Designing a nanobody against a large polyvalent protein associated domain-containing protein

The site on this target, a large polyvalent protein associated domain-containing protein, mixes aromatic and aliphatic side chains with polar and charged ones across loops, strands and helical turns. A binder has to fit that uneven surface while compensating for the water it strips from each polar group. Every binding effect described here is predicted by computation rather than measured, as is every structure.

The target sequence is: MAYMNKEKKAKIVEAVKAVLPKGWKATFAIRHYSTIVCTIRSGPFDLVSKMDHKSVKEGYPDGFTYININHYHAHTYSSDKEFTATLEKIINALNTDNYDRSDIMTDYFNVGHYIDLQFGSWDKPFKNSAA

The starting nanobody, a VHH of 125 residues, is: QVQLVESGGGSVQAGGSLRLSCAASGSLSNIYMMGWFRQAPGKEREGVAALEVRSGETYYADSVKGRFTVSLDNAKNTVYLQMNSLKPEDTALYYCAAFRVLRGRGGPIILPAYWGQGTQVTVSA

The two are predicted to dock like this:
Amino acid sequence: MAYMNKEKKAKIVEAVKAVLPKGWKATFAIRHYSTIVCTIRSGPFDLVSKMDHKSVKEGYPDGFTYININHYHAHTYSSDKEFTATLEKIINALNTDNYDRSDIMTDYFNVGHYIDLQFGSWDKPFKNSAA
Amino acid sequence: QVQLVESGGGSVQAGGSLRLSCAASGSLSNIYMMGWFRQAPGKEREGVAALEVRSGETYYADSVKGRFTVSLDNAKNTVYLQMNSLKPEDTALYYCAAFRVLRGRGGPIILPAYWGQGTQVTVSA
């Protein structure tokens, strides 16, 4: 059964902070006692330009950006290799202690927690801090 | 193309109520979510309330939860914002927005592709 609490969150937050690039700012929340929510609030880059969605560049007159990342398919969003590598590092950190707690010497199975990774939120956009 | 037209703004005393309307027209088949945003002078635009068109699921900013209600009339393609217990800090230009899903080489992106011109709400003490 998926499970998340303040102690597990604290370990995950420490791990994510260790891999966040300079100038990237994130917030963390627990949802439904089962999910870690990581919101990248800001960073020194144009998020839309990192995405392989050409038409989206013309659809944001005010720069409002909110993008949910499917963490199982993080490599599909951008041809920017550094950005993709950063996403994968963040996802690995969000998976801290999320592996099956099965003892390698026993047949005990335990499911970790859910992950929700997003840039901005529906009500507050991602902010390009270099703009 | 999608056109959004807001109405229902005005001036009201603190504690009062207003109902905003947003009539949508045009090619609506790809609209994922519709919602209300607001912007006060010198502040960033922020989301207020939103509704997923297909599921009916609603979302609210913490500052308006319990006071505002978003709803959709599918027959009229109109989204409403019922604003109760209004406060001076609710004073802002209110925009209707429609989100669509864009697909490309990467994974899908949801963005507010269409905006109305806004309707002013002013709440006096």

Numbering runs sequentially along each chain and follows no antibody scheme. Residues belong to the nanobody unless identified as the target's.

At the start, the framework sets Phe37 against target Phe64, makes salt bridges from Glu44 and Arg45 to target Lys127 and Asp62, and links the backbone of Gly47 to that of target Asp123. Ala50 and Tyr59 of CDR2 rest on target Trp122. In CDR3, Arg105 forms a salt bridge with target Asp52, Gly106 shares a backbone hydrogen bond with target Thr76, and Ile109, Leu111 and Pro112 together cover target Val56, Gly59, Tyr60, Phe64 and Ile67. This nanobody is the working design until another ranks better.

The I109K swap in CDR3 ranks far worse and is dropped. Isoleucine lies against target Ile67, whereas the lysine variant cannot be placed reliably on the target. A likely reason is the cost of putting a charge where two hydrocarbon side chains met.

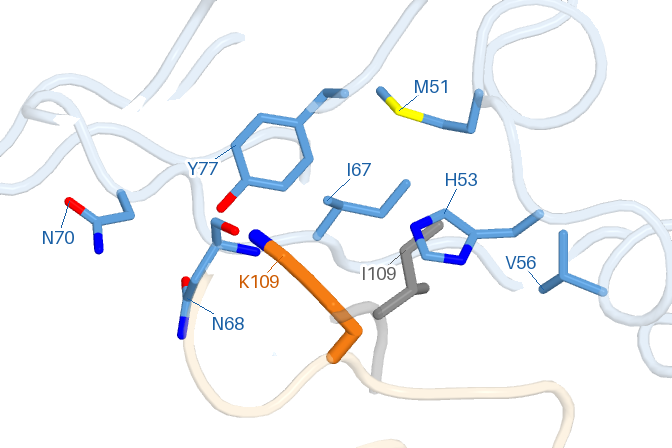
I109K is shown with the variant laid onto the earlier pose, the old side chain gray, the new one orange, and target residues including Met51, Val56 and Ile67 blue. Here and below, any dashes link polar atoms that lie close in one sampled model; the discussion ignores those that don't recur across predictions.

Combining G104V and L111I in CDR3 gives a design that ranks better and becomes the working design. Gly104 had no lasting partner, but valine reaches target His53 and Tyr77. Ile111 keeps leucine's contacts with target Gly59 and Tyr60 while giving up target Val56, and the Gly106 backbone gains a hydrogen bond to target Thr76. The added nonpolar surface at 104 plausibly helps, though this design cannot separate the two swaps.

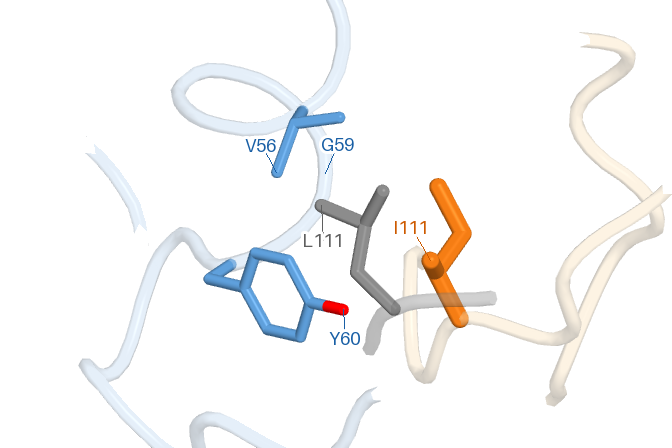
L111I is shown beside target Val56, Gly59 and Tyr60.

With L102K, also in CDR3, the design ranks worse, so leucine stays. Leu102 touches target Ser55 and Val56, while lysine keeps only the serine. Contacts from Arg45 to target Asp62 and from Val104 to target Tyr77 also go. A branched hydrocarbon probably suits the target's valine better than a flexible, charged chain does.

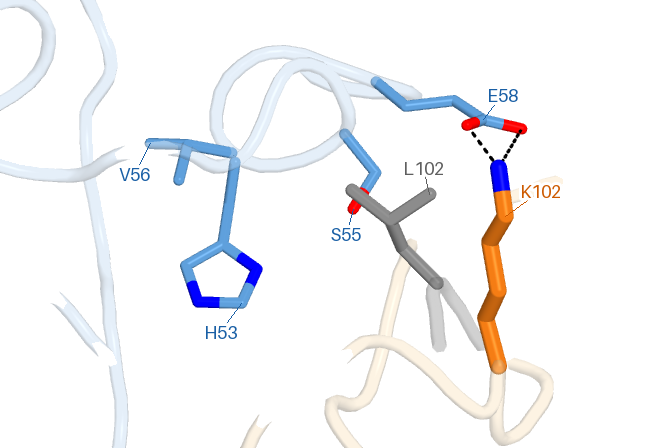
L102K appears with target His53, Ser55, Val56 and Glu58.

F99L, near the base of CDR3, ranks worse and is set aside. Both side chains meet target Tyr66, but other contacts change: Ile109 gains target Ile67 and Tyr77, Ile111 loses target Gly59, and Arg45 and Trp115 stop resting against target Asp62. The flat ring may support the loop in a way that leucine cannot.

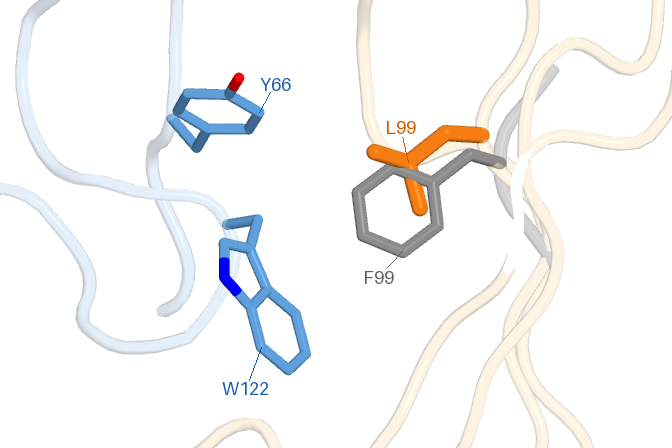
F99L is drawn with target Tyr66 and Trp122.

In CDR2, the A50L swap produces a design that ranks worse, and alanine is retained. Either residue contacts target Trp122, but with leucine, Phe99 loses its contact with target Tyr66. The extra bulk finds no new partner and may crowd the surrounding rings.

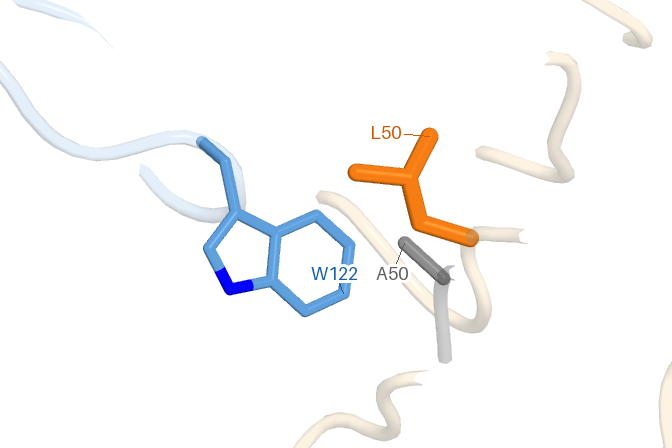
A50L is shown next to target Trp122.

The design carrying R105P in CDR3 ranks better and takes over as the working design. Arg105, despite its salt bridge at the start, by now only grazes target Thr76. Proline sits against target His53 and makes a backbone hydrogen bond to target Thr76, although Val104 loses target Tyr77. Proline also restricts the backbone, which may hold this part of the loop in a useful shape.

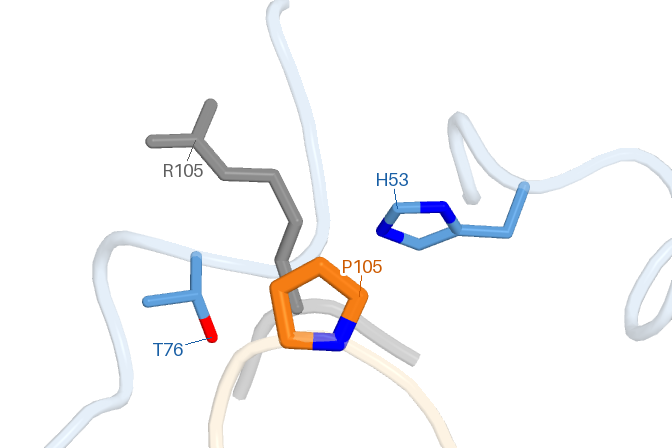
R105P is shown with target His53 and Thr76.

Together, Y59D in CDR2 and F99Q in CDR3 rank far worse, and neither is kept. Asp59 still contacts target Trp122, as tyrosine did, and adds a hydrogen bond to it. Gln99 merely brushes target Tyr66 and Trp122, where phenylalanine lay against the former. Replacing two aromatic rings with polar groups seems to cost more than the hydrogen bond returns, but each swap's share is unknown.

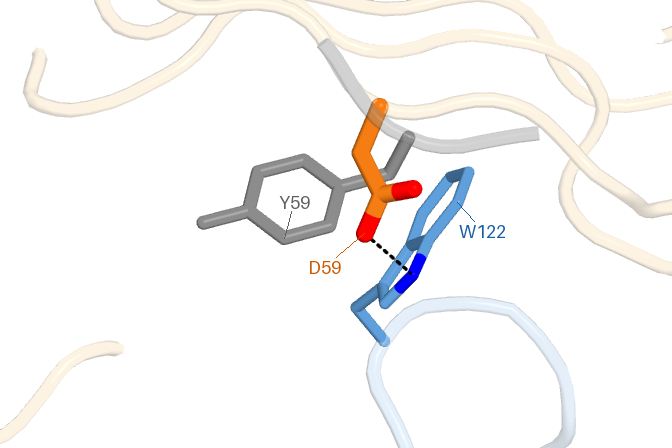
Y59D is drawn beside target Trp122.

F99Y on its own ranks far worse, leaving phenylalanine in place. Tyrosine preserves the contact with target Tyr66 and adds a hydrogen bond to the backbone of target Trp122, so the contacts do not explain the drop. The hydroxyl may be costly to accommodate or to remove from water.

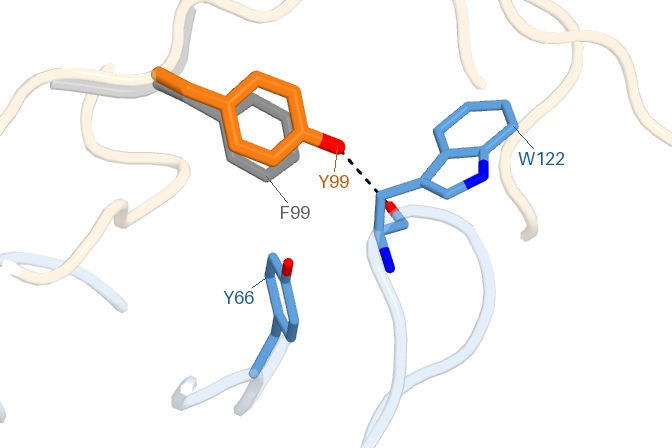
F99Y appears with target Tyr66 and Trp122.

Pairing F99P with A113V, at opposite ends of CDR3, yields a design that ranks far worse and is discarded. Beforehand, Phe99 meets target Tyr66 and Ala113 skims target Gly59 and Pro61; afterward, no dependable arrangement of the complex emerges. Proline could distort the base of the loop as well as remove the ring, and valine could be too bulky.

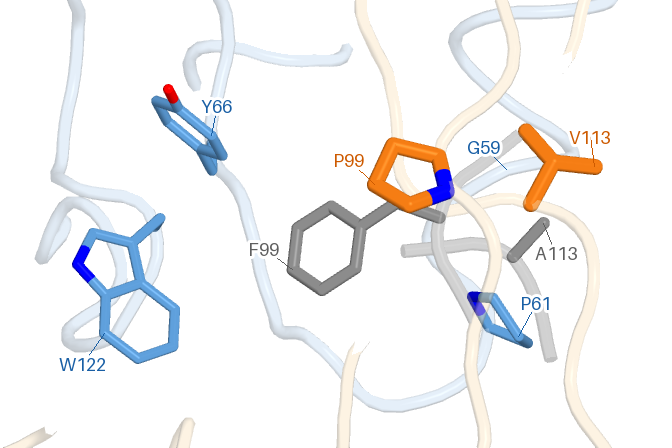
A113V and F99P are shown with target Gly59, Pro61, Tyr66 and Trp122.

The CDR3 swaps V104T and A113I rank far worse as a pair and are not adopted. Val104 had rested on target His53, with Ala113 at the fringe of target Gly59 and Pro61, but the variant's placement is uncertain. Threonine keeps valine's shape while trading a methyl for a hydroxyl, and isoleucine needs more room than alanine. Either could be responsible.

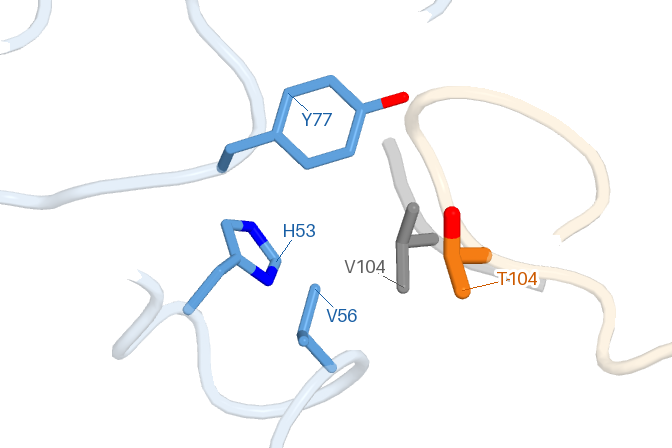
V104T is drawn among target His53, Val56 and Tyr77.

A design with L102F and P105A ranks worse, so the working design stands. Phe102 keeps target Ser55 but loses target Val56, which Ile111 picks up. Ala105 has only glancing contact with target His53 and Thr76 and lacks proline's backbone hydrogen bond. Both positions give something up, so the decline cannot be assigned to one.

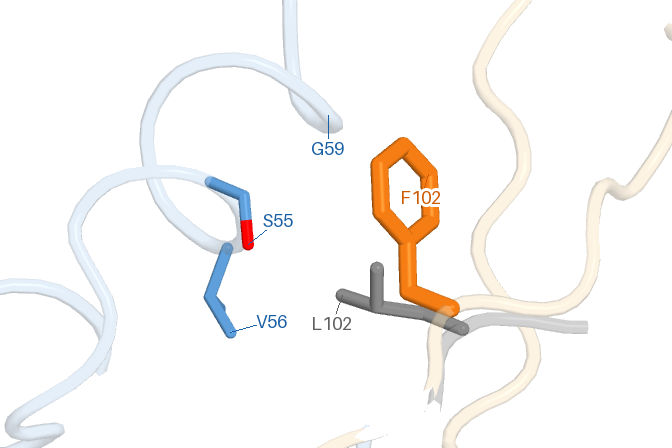
L102F is shown near target Ser55, Val56 and Gly59.

When V104A is combined with P105D, the design ranks far worse and is rejected. Valine and proline both lay against target His53, and without them the model cannot settle on a bound position. The pair removes nonpolar surface, frees the backbone and adds a charge, any of which may contribute.

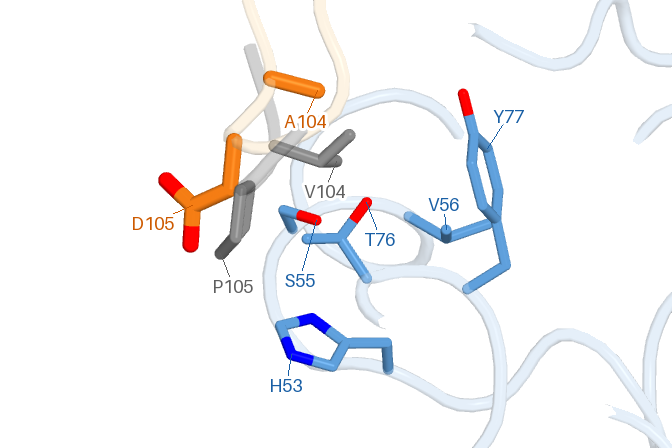
P105D and V104A appear with target His53, Ser55, Val56, Thr76 and Tyr77.

V104A alone ranks worse, and valine is kept. Alanine holds no consistent contact with the target, which supports the idea that valine's reach to target His53 matters. The decline is smaller than with the preceding pair, suggesting that Asp105 added harm of its own there.

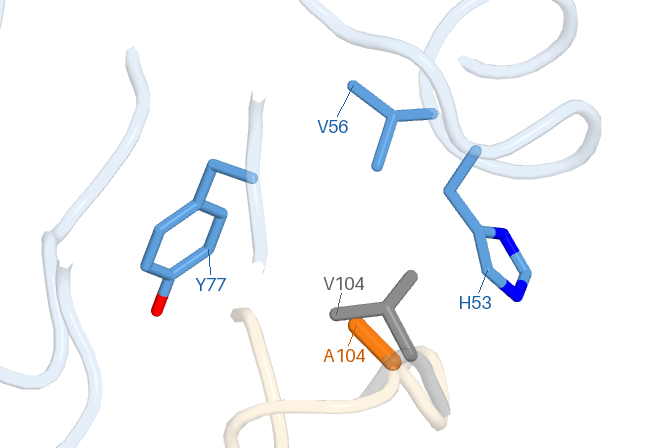
V104A is shown with target His53, Val56 and Tyr77.

Further along CDR3, G106S ranks worse and is not carried forward. In the working design, the Gly106 backbone hydrogen-bonds to target Asn70. Serine keeps that bond and adds contact with target Tyr77, leaving the result unexplained by contacts. Perhaps the loop needs backbone angles that glycine adopts more easily.

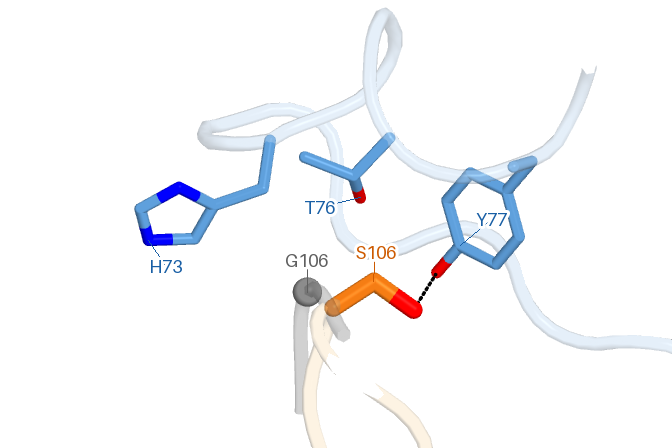
G106S is drawn with target His73, Thr76 and Tyr77.

With the neighboring CDR3 swaps G107A and P108D, the design ranks better and becomes the working design. Neither old residue had a stable contact. Now Ala107 nestles against target Ile69 and Tyr77, and the Asp108 backbone hydrogen-bonds to the backbone of target Asn68, in a strand. Proline has no amide hydrogen and bends the chain, so its removal may let the loop run alongside that strand; nothing here shows that the aspartate's charge helps.

The nanobody also shifts on the target. Met33 gains contact with target Trp122, Glu57 hydrogen-bonds to target His32, and Phe99 meets target Phe64. In exchange, Phe37 leaves target Phe64, the Arg45 salt bridge to target Asp62 breaks, and Gly47 loses its backbone bond to target Asp123. The improvement belongs to both swaps and this rearrangement together.

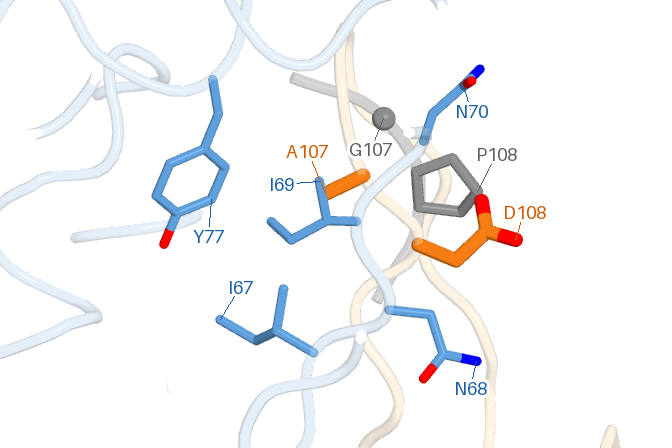
G107A and P108D are shown with the old binder laid onto the new pose, beside target Ile67, Asn68, Ile69, Asn70 and Tyr77.

The R100V swap in CDR3 leaves the ranking about the same, and the working design keeps arginine. Neither side chain engages the target steadily, which fits the neutral result. Pro105 gains contact with target Thr76, without evident benefit.

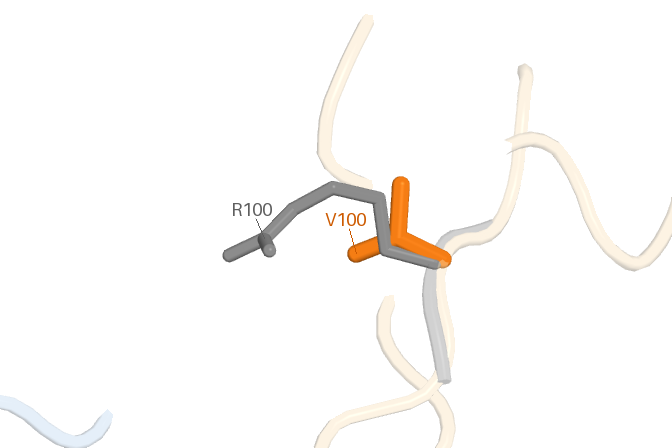
R100V is shown with no target residue close enough to be drawn.

Y32D in CDR1 and P105N in CDR3 together rank far worse, and both are dropped. Tyr32 had slight contact with target Asn68, and aspartate has no steady partner. Pro105 at this stage only skirts target His53, Thr76 and Tyr77, whereas asparagine touches and hydrogen-bonds to target Thr76 and makes a backbone hydrogen bond to target Tyr77.

The nanobody moves, however. Phe37 and Gly47 regain their earlier partners and Ile109 reaches target Val56, while Met33 loses target Trp122, Glu57 loses target His32, and Gly106 loses its backbone bond to target Asn70. The local gains seem to be outweighed by a partial return to the older arrangement, which either swap might cause.

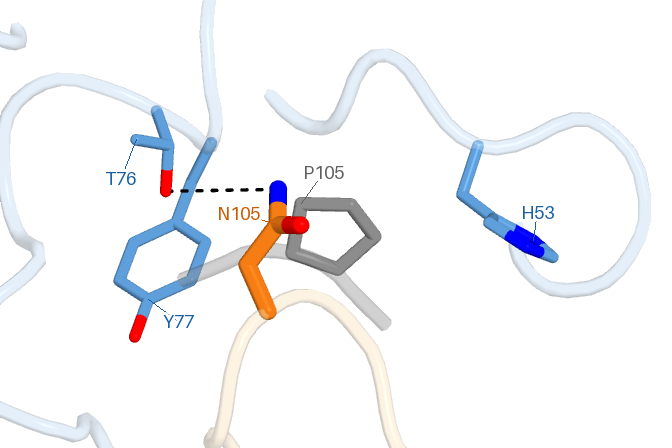
P105N is drawn with target His53, Thr76 and Tyr77.

The best design overall carries G104V, R105P, G107A, P108D and L111I. It ranks far better than the start, and its interface is predicted with confidence.

Its sequence is: QVQLVESGGGSVQAGGSLRLSCAASGSLSNIYMMGWFRQAPGKEREGVAALEVRSGETYYADSVKGRFTVSLDNAKNTVYLQMNSLKPEDTALYYCAAFRVLRVPGADIIIPAYWGQGTQVTVSA

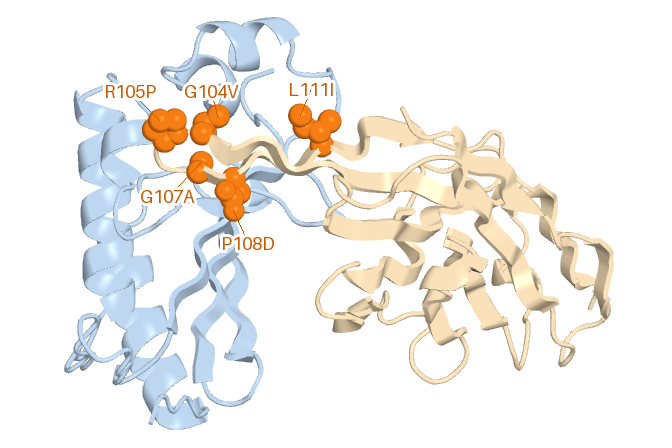
The whole final complex is shown with the target pale blue, the binder pale orange, and the side chains that differ from the start as orange spheres.

The predictions favor a CDR3 that follows the target's backbone, with Gly106, Asp108 and Ile110 making main-chain hydrogen bonds to target Asn70, Asn68 and Tyr66. Nonpolar side chains fill in around it: Val104 on target His53, Ala107 on target Ile69 and Tyr77, Ile109 on target Met51, Tyr60 and Ile67, Ile111 on target Pro61, and Phe99 and Pro112 on target Phe64. A second cluster, formed by Met33, Phe37, Ala50 and Tyr59, surrounds target Trp122, and Glu57 adds a hydrogen bond to target His32.

Among the residues tried, the predictions prefer a small alanine at 50, phenylalanine at 99, leucine at 102, valine at 104, proline at 105 and glycine at 106, although most of these comparisons predate the shift in position. They disfavor lysine at 102 or 109, added bulk at 50 or 106, and a shorter side chain at 104. Larger residues at 113 and aspartate at 32, 59 or 105 are suspect, but appear only in paired swaps. For predicted binding at this site, an extra side-chain hydrogen bond seems a poor trade if it disturbs the nonpolar fit or the backbone pairing.